The target was an RNA-binding protein from Candidatus Altarchaeales, or possibly one domain of it.

Target sequence: MCESEIYIIHKGTEVMEKFMDEVVFVNVDNDKITFGKMFGEEKDLTGYKIVAIDLLNHRILTEKI

Starting nanobody, numbered sequentially like the target: QVQLVESGGGLVQAGGSLRLSCAASGSISADSWMGWYRQAPGKQRELVAAISSSGRAFYADSVKGRFTISRDNAKNTVYLQMNSLKPGDTAVYYCNLMIHLSRLHINYWGQGTQVTVSS

Folding the sequences together gives this model.
């Protein structure tokens, strides 16, 4: 079993940037997404949305706006 | 992209009733919980009621017998019928959607709707 990896997709270039790995929870509150690891590390993205959840590859893709 | 839109809040006198609605846009799998949390000024956000996609409901002790949660899966909408309202029910009520996918736990939150109960 693998925890999720969080990617940012940059518009226009379609470049994918890894933002965080080993994520087990995601909290989406309006324009703020908070990601957390099992061991308490948290990071957030403000002004982003989740555009895809790829369960097969354990990836969450995000994009600005 | 999932978005939650609450409606139905307002000002009501003690003993009155309100019905909150929350519609979720986007695709939602069958294995999810929808519910309501509330937050009064200076307090932590607390669970009020939640209901699973299969219809199993949970209520905080403070609202049992007065509030009823229901869910329309075809409309991706959760409702909270609030009867016998008390001034202590005054809070911002937030819709919540929780999706549990394998080892991933995703919570979505609405922007909140104000409920004010005057005495």
């Amino acid at each position: 079993m693998c925890e999720s990896e969080i990617y940012i997709i940059h518009k226009g270039t379609e470049v994918m940037e890894k933002f965080m790995d080993e994520v087990v929870f995601v909290n989406v509150d309006n324009d703020k997404i908070t990601f957390g690891k099992m061991f308490g590390e948290e990071k957030d993205l403000t002004g982003y949305k989740i555009v895809a959840i790829d369960l097969l590859n354990h990836r969450i893709l995000t994009e600005k706006i | 992209q999932v978005q939650l839109v609450e409606s139905g809040g307002g000002l009501v006198q003690a003993g009155g009733s309100l019905r909150l609605s929350c519609a979720a846009s986007g695709s939602i799998s069958a294995d999810s919980w929808m519910g309501w949390y509330r937050q009064a000024p200076g307090k932590q956000r607390e669970l009020v009621a939640a209901i699973s996609s299969s219809g199993r409901a949970f209520y905080a002790d403070s609202v049992k017998g007065r509030f009823t949660i229901s869910r329309d899966n075809a409309k991706n909408t959760v409702y909270l019928q609030m009867n016998s309202l008390k001034p202590g029910d005054t809070a911002v009520y937030y819709c919540n959607l929780m999706i549990h996918l394998s080892r991933l736990h995703i919570n979505y939150w609405g922007q909140g709707t104000q409920v004010t109960v005057s005495s």

All structures and binding effects described here were computed, not measured, and remain predictions however plausible they seem.

The first mutant changed the binder's CDR3 loop: Arg103 to Lys, Leu104 to His and Tyr108 to His. Arg103 had grazed target residues 1 to 3, Val23 and Val24, while Leu104 lay against target Val24 and Ile60, and Tyr108 against target Val28. Predicted affinity was far lower than for the starting design, which remained the template, the best design so far. No reliable binding mode emerged, perhaps because polar histidines suited these hydrocarbon surfaces poorly.

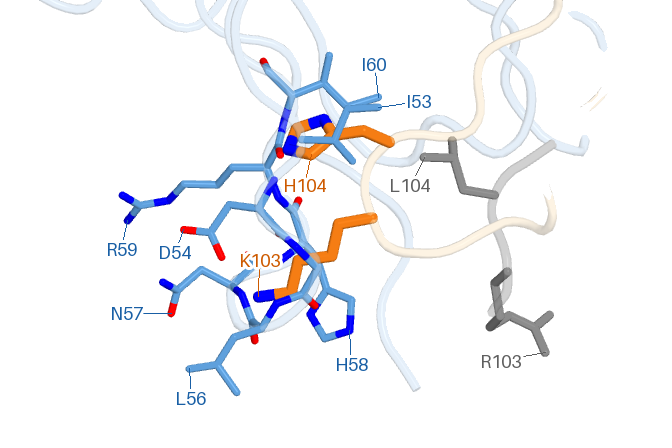
Leu104 to His and Arg103 to Lys on the template's pose near target Ile53, Leu55 and Ile60, with old side chains gray, new ones orange and target residues blue. Throughout, dashed lines are the polar contacts of just the one model drawn; the text counts only contacts that most of the models share.

Next came Leu104 to Pro and Ile106 to Thr, the isoleucine having rested on target Val26. The modelled interaction became much weaker, and the complex could not be placed with confidence. Proline restricts the backbone and threonine brings a hydroxyl to a nonpolar contact, so either could have been responsible.

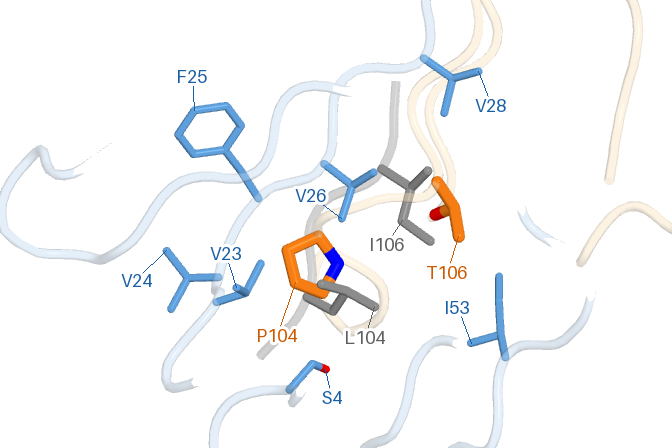
Leu104 to Pro and Ile106 to Thr on the template's pose, near target Val24, Val26 and Ile53.

Another mutant combined Ile99 to Leu, Arg103 to Ile and His105 to Arg. Ile99 had no lasting target contact and Arg103 only glancing ones. His105 leaned on target Phe25, and its backbone formed hydrogen bonds with those of target Val24 and Val26, as in a β-sheet. Predicted affinity was essentially unchanged, and the template was kept. Leu99 stayed out of contact, Ile103 settled against target Cys2, Glu3 and Val24, and Arg105 retained the backbone bonds but lost Phe25. A gain at 103 may have offset a loss at 105.

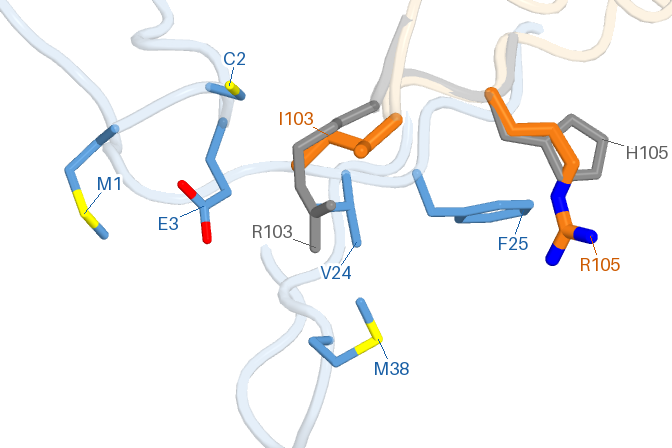
Arg103 to Ile and His105 to Arg, near target Cys2, Glu3, Val24 and Phe25.

Leu101, which touched target Leu55, was then changed to Tyr, along with Arg103 to Lys, Leu104 to Phe and Ile106 to Met. The modelled interaction weakened sharply, leaving no dependable structure. The residues at 104 and 106 were still hydrophobic, hinting that shape mattered there too, although no single replacement could be blamed.

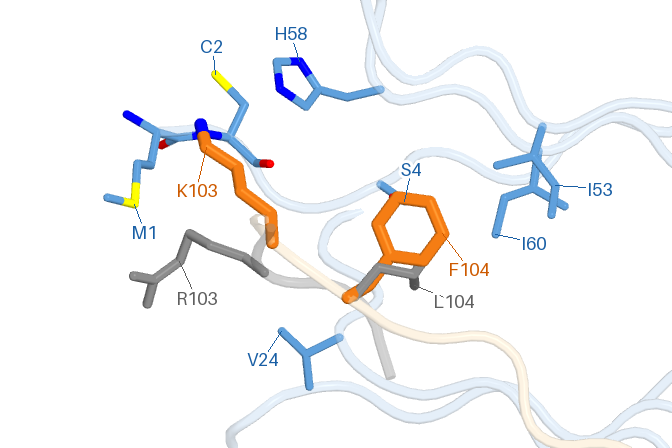
Leu104 to Phe and Arg103 to Lys on the template's pose, near target Cys2, Val24 and Ile60.

His105 to Trp, Ile106 to Phe and Asn107 to Tyr altered the stretch running along the target's strand. Asn107 had lain against target Asn27, with backbone hydrogen bonds to target Val26 and Val28. Predicted affinity was much lower. The binder found no convincing position, possibly because a row of bulky rings kept the backbones from pairing.

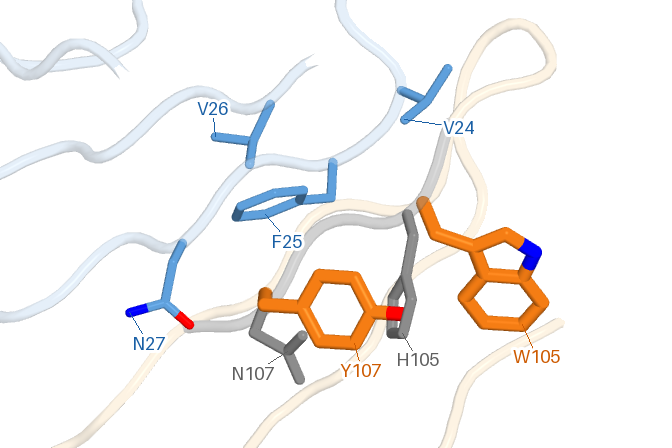
Asn107 to Tyr and His105 to Trp on the template's pose, beside target Val24 to Asn27.

Leu101 to Pro and Asn107 to Gly exchanged the side chains facing target Leu55 and Asn27. The result was a far weaker modelled interaction with an uncertain geometry. Both proline and glycine tend to disfavor β-strands, and either may have changed the course of the loop.

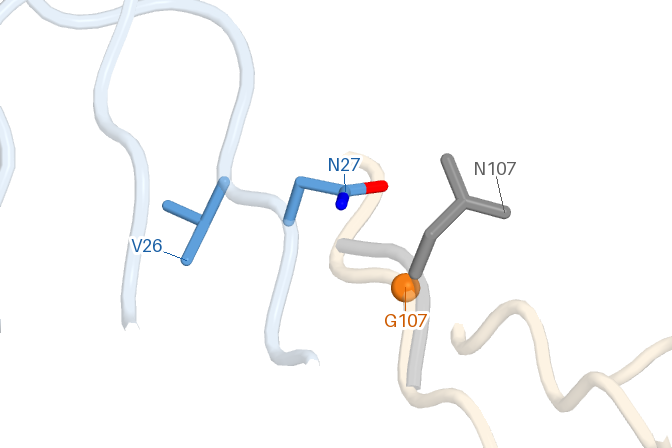
Asn107 to Gly on the template's pose, beside target Val26 and Asn27.

The following mutant carried Leu104 to Ile, Ile106 to Met and Tyr108 to Val, at positions that had covered target Val24, Ile60, Val26 and Val28. Predicted affinity fell a long way, and no trustworthy complex formed. Since every new side chain was nonpolar, hydrophobicity alone seemed insufficient; branching and reach probably counted as well.

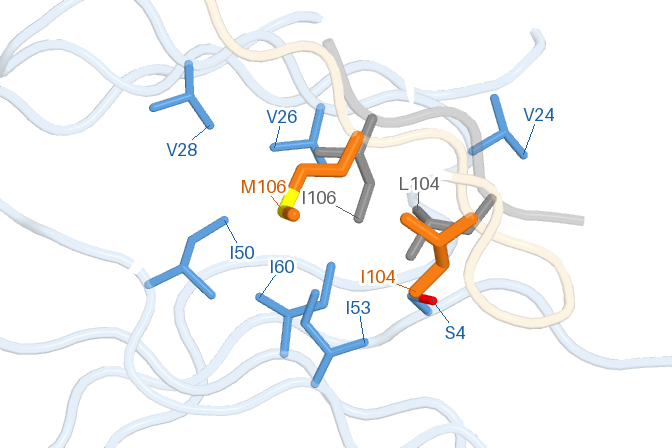
Leu104 to Ile and Ile106 to Met on the template's pose, near target Val24, Val26 and Ile60.

Leu101 to Phe, Arg103 to Ile and His105 to Ile were tested together. The old residues had met target Leu55, the fringe of the target's N-terminus and target Phe25, respectively. The modelled interaction got stronger, and this mutant became the template. Phe101 kept the Leu55 contact, Ile103 nestled against target Cys2, Glu3 and Val24, and Ile105 preserved both the backbone pairing and the Phe25 contact. Isoleucine favors strands and offers a nonpolar surface, which plausibly helped. Ile103 had appeared earlier without a net gain, however, and the credit could not be divided.

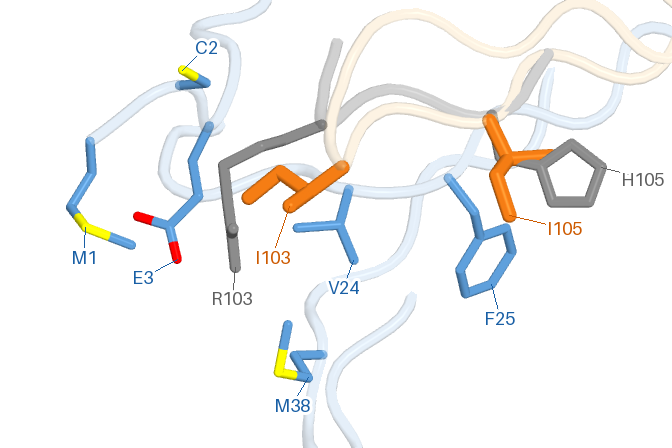
Arg103 to Ile and His105 to Ile, near target Cys2, Glu3, Val24 and Phe25.

The new template received Phe101 to Tyr, Ile103 to Phe, Leu104 to Tyr and Ile106 to Val. These residues had spanned the target from Leu55 to Cys2 and Val24, with Ile106 now reaching target Ile53 as well as Val26. Predicted affinity was far lower, and the binding mode was unresolved. Larger rings may have crowded the loop while valine left a gap.

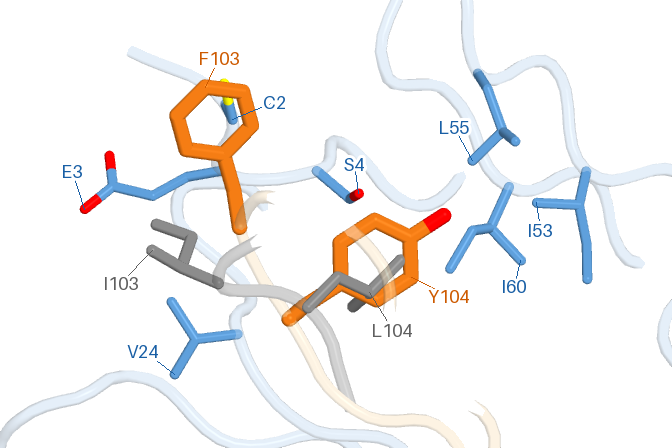
Leu104 to Tyr and Ile103 to Phe on the template's pose, near target Cys2, Val24 and Ile60.

Leu104 to Tyr was also paired with Ile106 to Leu, changing the cover over target Val24, Ile60, Val26 and Ile53. This greatly weakened the modelled interaction and gave no credible arrangement. With the rest of the loop intact, at least one of these positions appeared sensitive to side-chain size or shape.

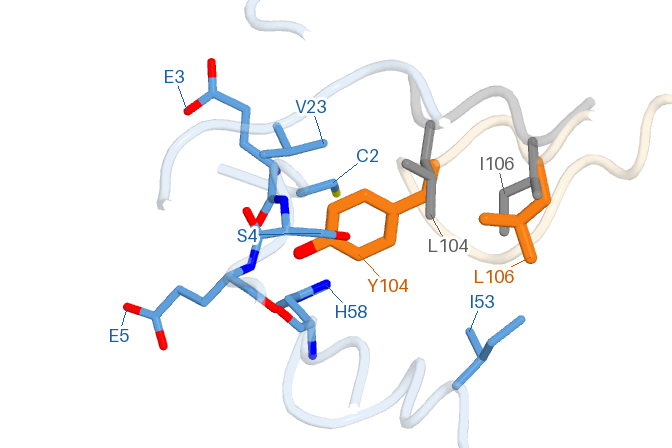
Leu104 to Tyr and Ile106 to Leu on the template's pose, near target Ser4, Val23 and Ile53.

Phe101 to Arg and Ile103 to Trp replaced the partners of target Leu55 and of target Cys2, Glu3 and Val24. Much lower predicted affinity followed, without a reliable structure. A charged group is a poor match for leucine, and tryptophan may have been too large for its site.

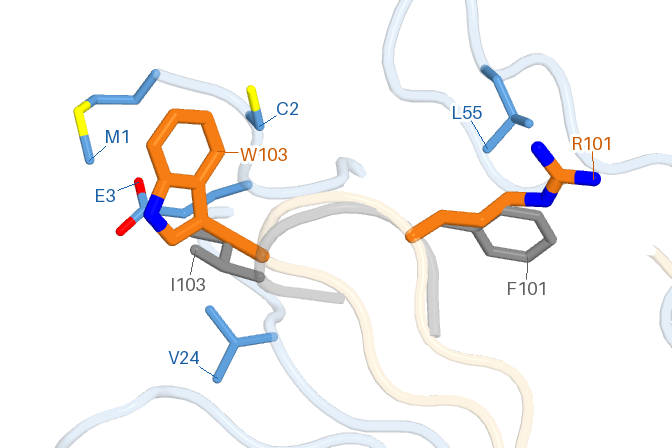
Ile103 to Trp and Phe101 to Arg on the template's pose, near target Cys2, Val24 and Leu55.

In the next mutant, Phe101 to Thr and Tyr108 to Val exchanged the rings lying on target Leu55 and Val28. The modelled interaction was much weaker and its geometry doubtful. The shorter side chains probably buried less of the target's nonpolar surface.

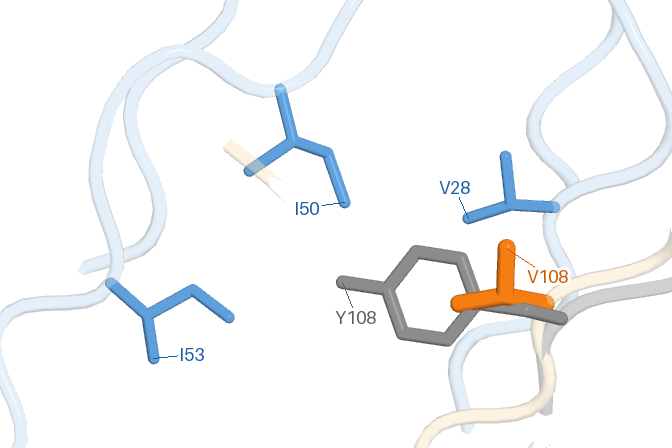
Tyr108 to Val, near target Val28, Ile50 and Ile53.

Ile103 to Leu, Leu104 to Tyr and Ile106 to Gly involved residues that had pressed on target Cys2, Val24, Ile60, Val26 and Ile53. Predicted affinity dropped steeply, and the binder could not be positioned reliably. Glycine would have left Val26 and Ile53 uncovered, although Tyr104, already seen in other weakened mutants, was also suspect.

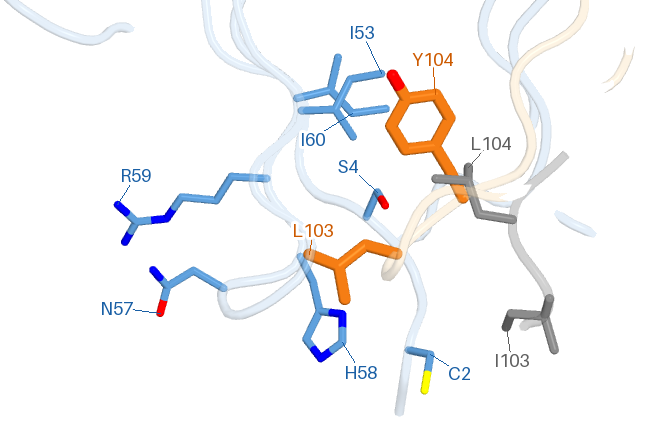
Leu104 to Tyr and Ile103 to Leu on the template's pose, near target Cys2, Ile53 and Ile60.

Ser102, which had no persistent contact, was changed to Pro, together with Ile103 to Met and Ile106 to Gln at the contacts around target Val24 and Val26. The modelled interaction got far weaker, with no well-defined complex. Glutamine's polar amide may have been unwelcome against target Val26 and Ile53, or proline may have distorted the loop.

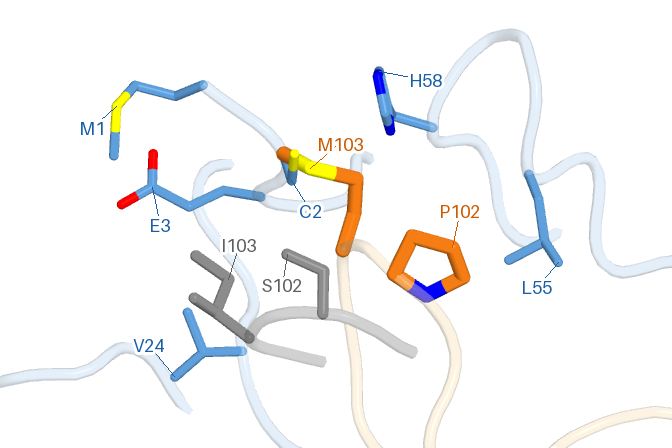
Ile103 to Met and Ser102 to Pro on the template's pose, near target Cys2, Val24 and Leu55.

Ile105 to Phe and Asn107 to Ser changed two residues whose backbones paired with the target. Ile105 had touched target Phe25, and in this template Asn107 both touched and hydrogen-bonded to target Asn27. Predicted affinity was markedly lower, and the orientation was left uncertain. The ring may have fitted poorly beside Phe25, or serine may have given the strand too little support.

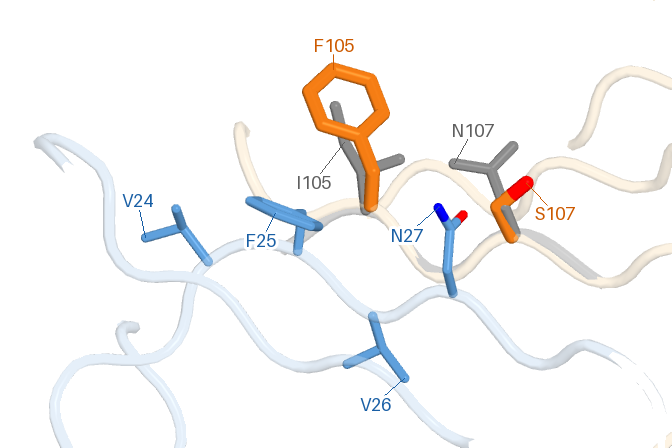
Ile105 to Phe and Asn107 to Ser on the template's pose, beside target Phe25 and Asn27.

Ser102 to Gly, at a position off the interface, was combined with Asn107 to Thr, opposite target Asn27. The modelled interaction grew stronger, and both replacements entered the template. Gly102 made no lasting contact, and Thr107 kept the backbone bonds to target Val26 and Val28 while losing the contacts with Asn27. The contacts therefore did not explain the gain. Glycine may have eased a turn in the loop, or threonine may have favored the strand.

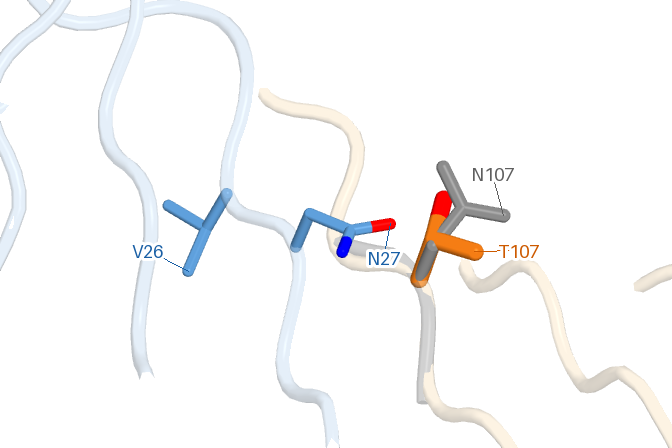
Asn107 to Thr, beside target Val26 and Asn27.

A further mutant carried the binder replacements Trp33 to Tyr in CDR1, Arg56 to Glu in CDR2, and Met98 to Glu and Thr107 to Asn in CDR3. Of the old residues, only Thr107 had engaged the target steadily, through its backbone. Predicted affinity was higher, making this the template. Asn107 regained its packing against target Asn27, while the other three stayed out of steady contact. That packing may have helped, but indirect effects on loop shape or charge were also possible.

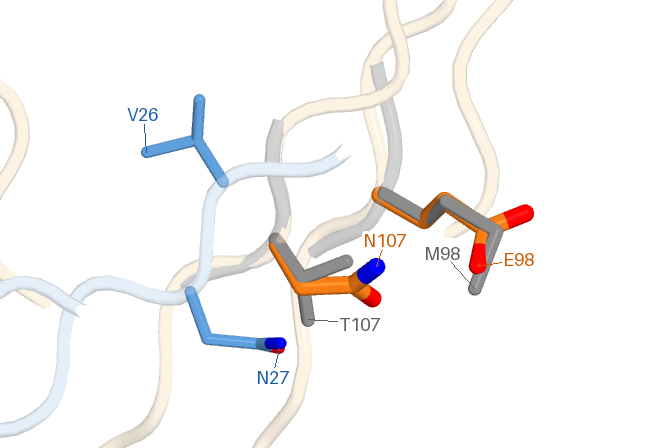
Thr107 to Asn and Met98 to Glu, with target Val26 and Asn27.

Phe101 to Trp, Leu104 to Asp and Ile106 to Leu then altered the contacts with target Leu55, Val24, Ile60, Val26 and Ile53. The modelled interaction became far weaker, and no convincing complex was obtained. Burying aspartate's charge against Val24 and Ile60 was a likely cost, though it was not tested alone.

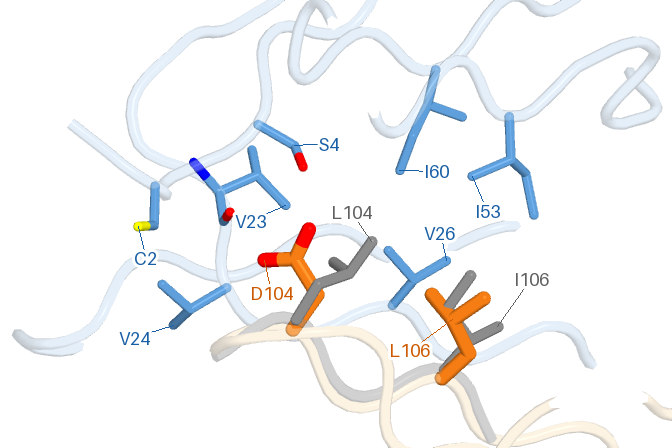
Leu104 to Asp and Ile106 to Leu on the template's pose, near target Val24, Val26 and Ile60.

The same contacts, plus that with target Val28, were changed by Phe101 to Leu, Leu104 to Ile, Ile106 to Ala and Tyr108 to Glu. Predicted affinity was much lower, with no dependable binding mode. Leu101 had been tolerated in the starting design, so suspicion fell mainly on altered branching at 104, lost bulk at 106 and added charge at 108.

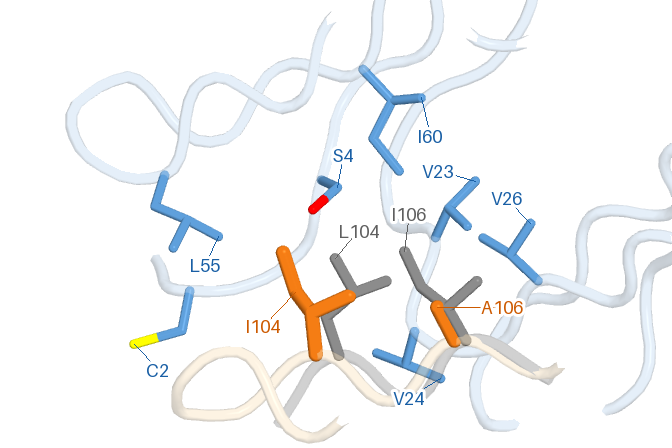
Leu104 to Ile and Ile106 to Ala on the template's pose, near target Val24, Val26 and Ile60.

The best design was thus the template carrying Tyr33, Glu56, Glu98, Phe101, Gly102, Ile103 and Ile105, with Asn107 restored. Its predicted affinity was far higher than that of the starting design, and its interface was modelled with moderate confidence.

Final nanobody: QVQLVESGGGLVQAGGSLRLSCAASGSISADSYMGWYRQAPGKQRELVAAISSSGEAFYADSVKGRFTISRDNAKNTVYLQMNSLKPGDTAVYYCNLEIHFGILIINYWGQGTQVTVSS

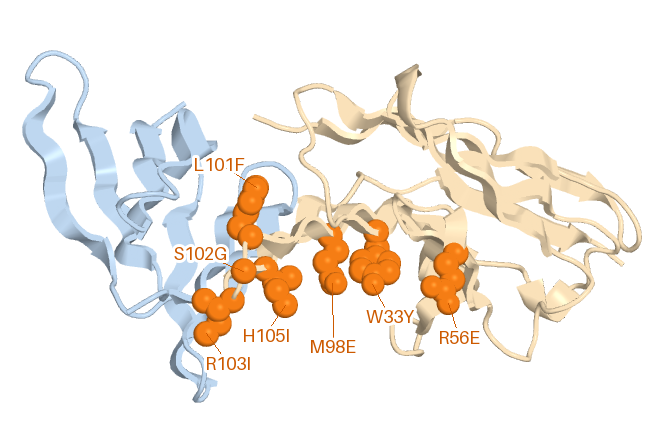
The whole final complex, with the target pale blue, the binder pale orange and side chains that differ from the start as orange spheres.

Overall, the predictions favored a CDR3 that paired as a strand with target Val24, Val26 and Val28, through the backbones of binder residues 105 and 107 and framework Trp109. The framework also supplied hydrogen bonds from Trp109 to target Asn27, Gln111 to target Asn30, and Gln1 to the backbone of target Ile50 and Val51, though these residues were never varied.

Around that strand, the predictions favored closely fitted, mostly nonpolar side chains: Phe101 on target Leu55, Ile103 on target Cys2, Val24 and Met38, Leu104 on target Val24 and Ile60, Ile105 on target Phe25, Ile106 on target Val26 and Ile53, and Tyr108 on target Val28. Position 107 accepted Asn or Thr, and Gly suited 102. Every mutant that altered Leu104, Ile106 or Tyr108 had far lower predicted affinity, even with conservative replacements, although none of these changes was made alone. The predictions therefore favored keeping those three, and avoiding charge on the hydrophobic contacts, large rings at 103 to 107, and proline within the loop.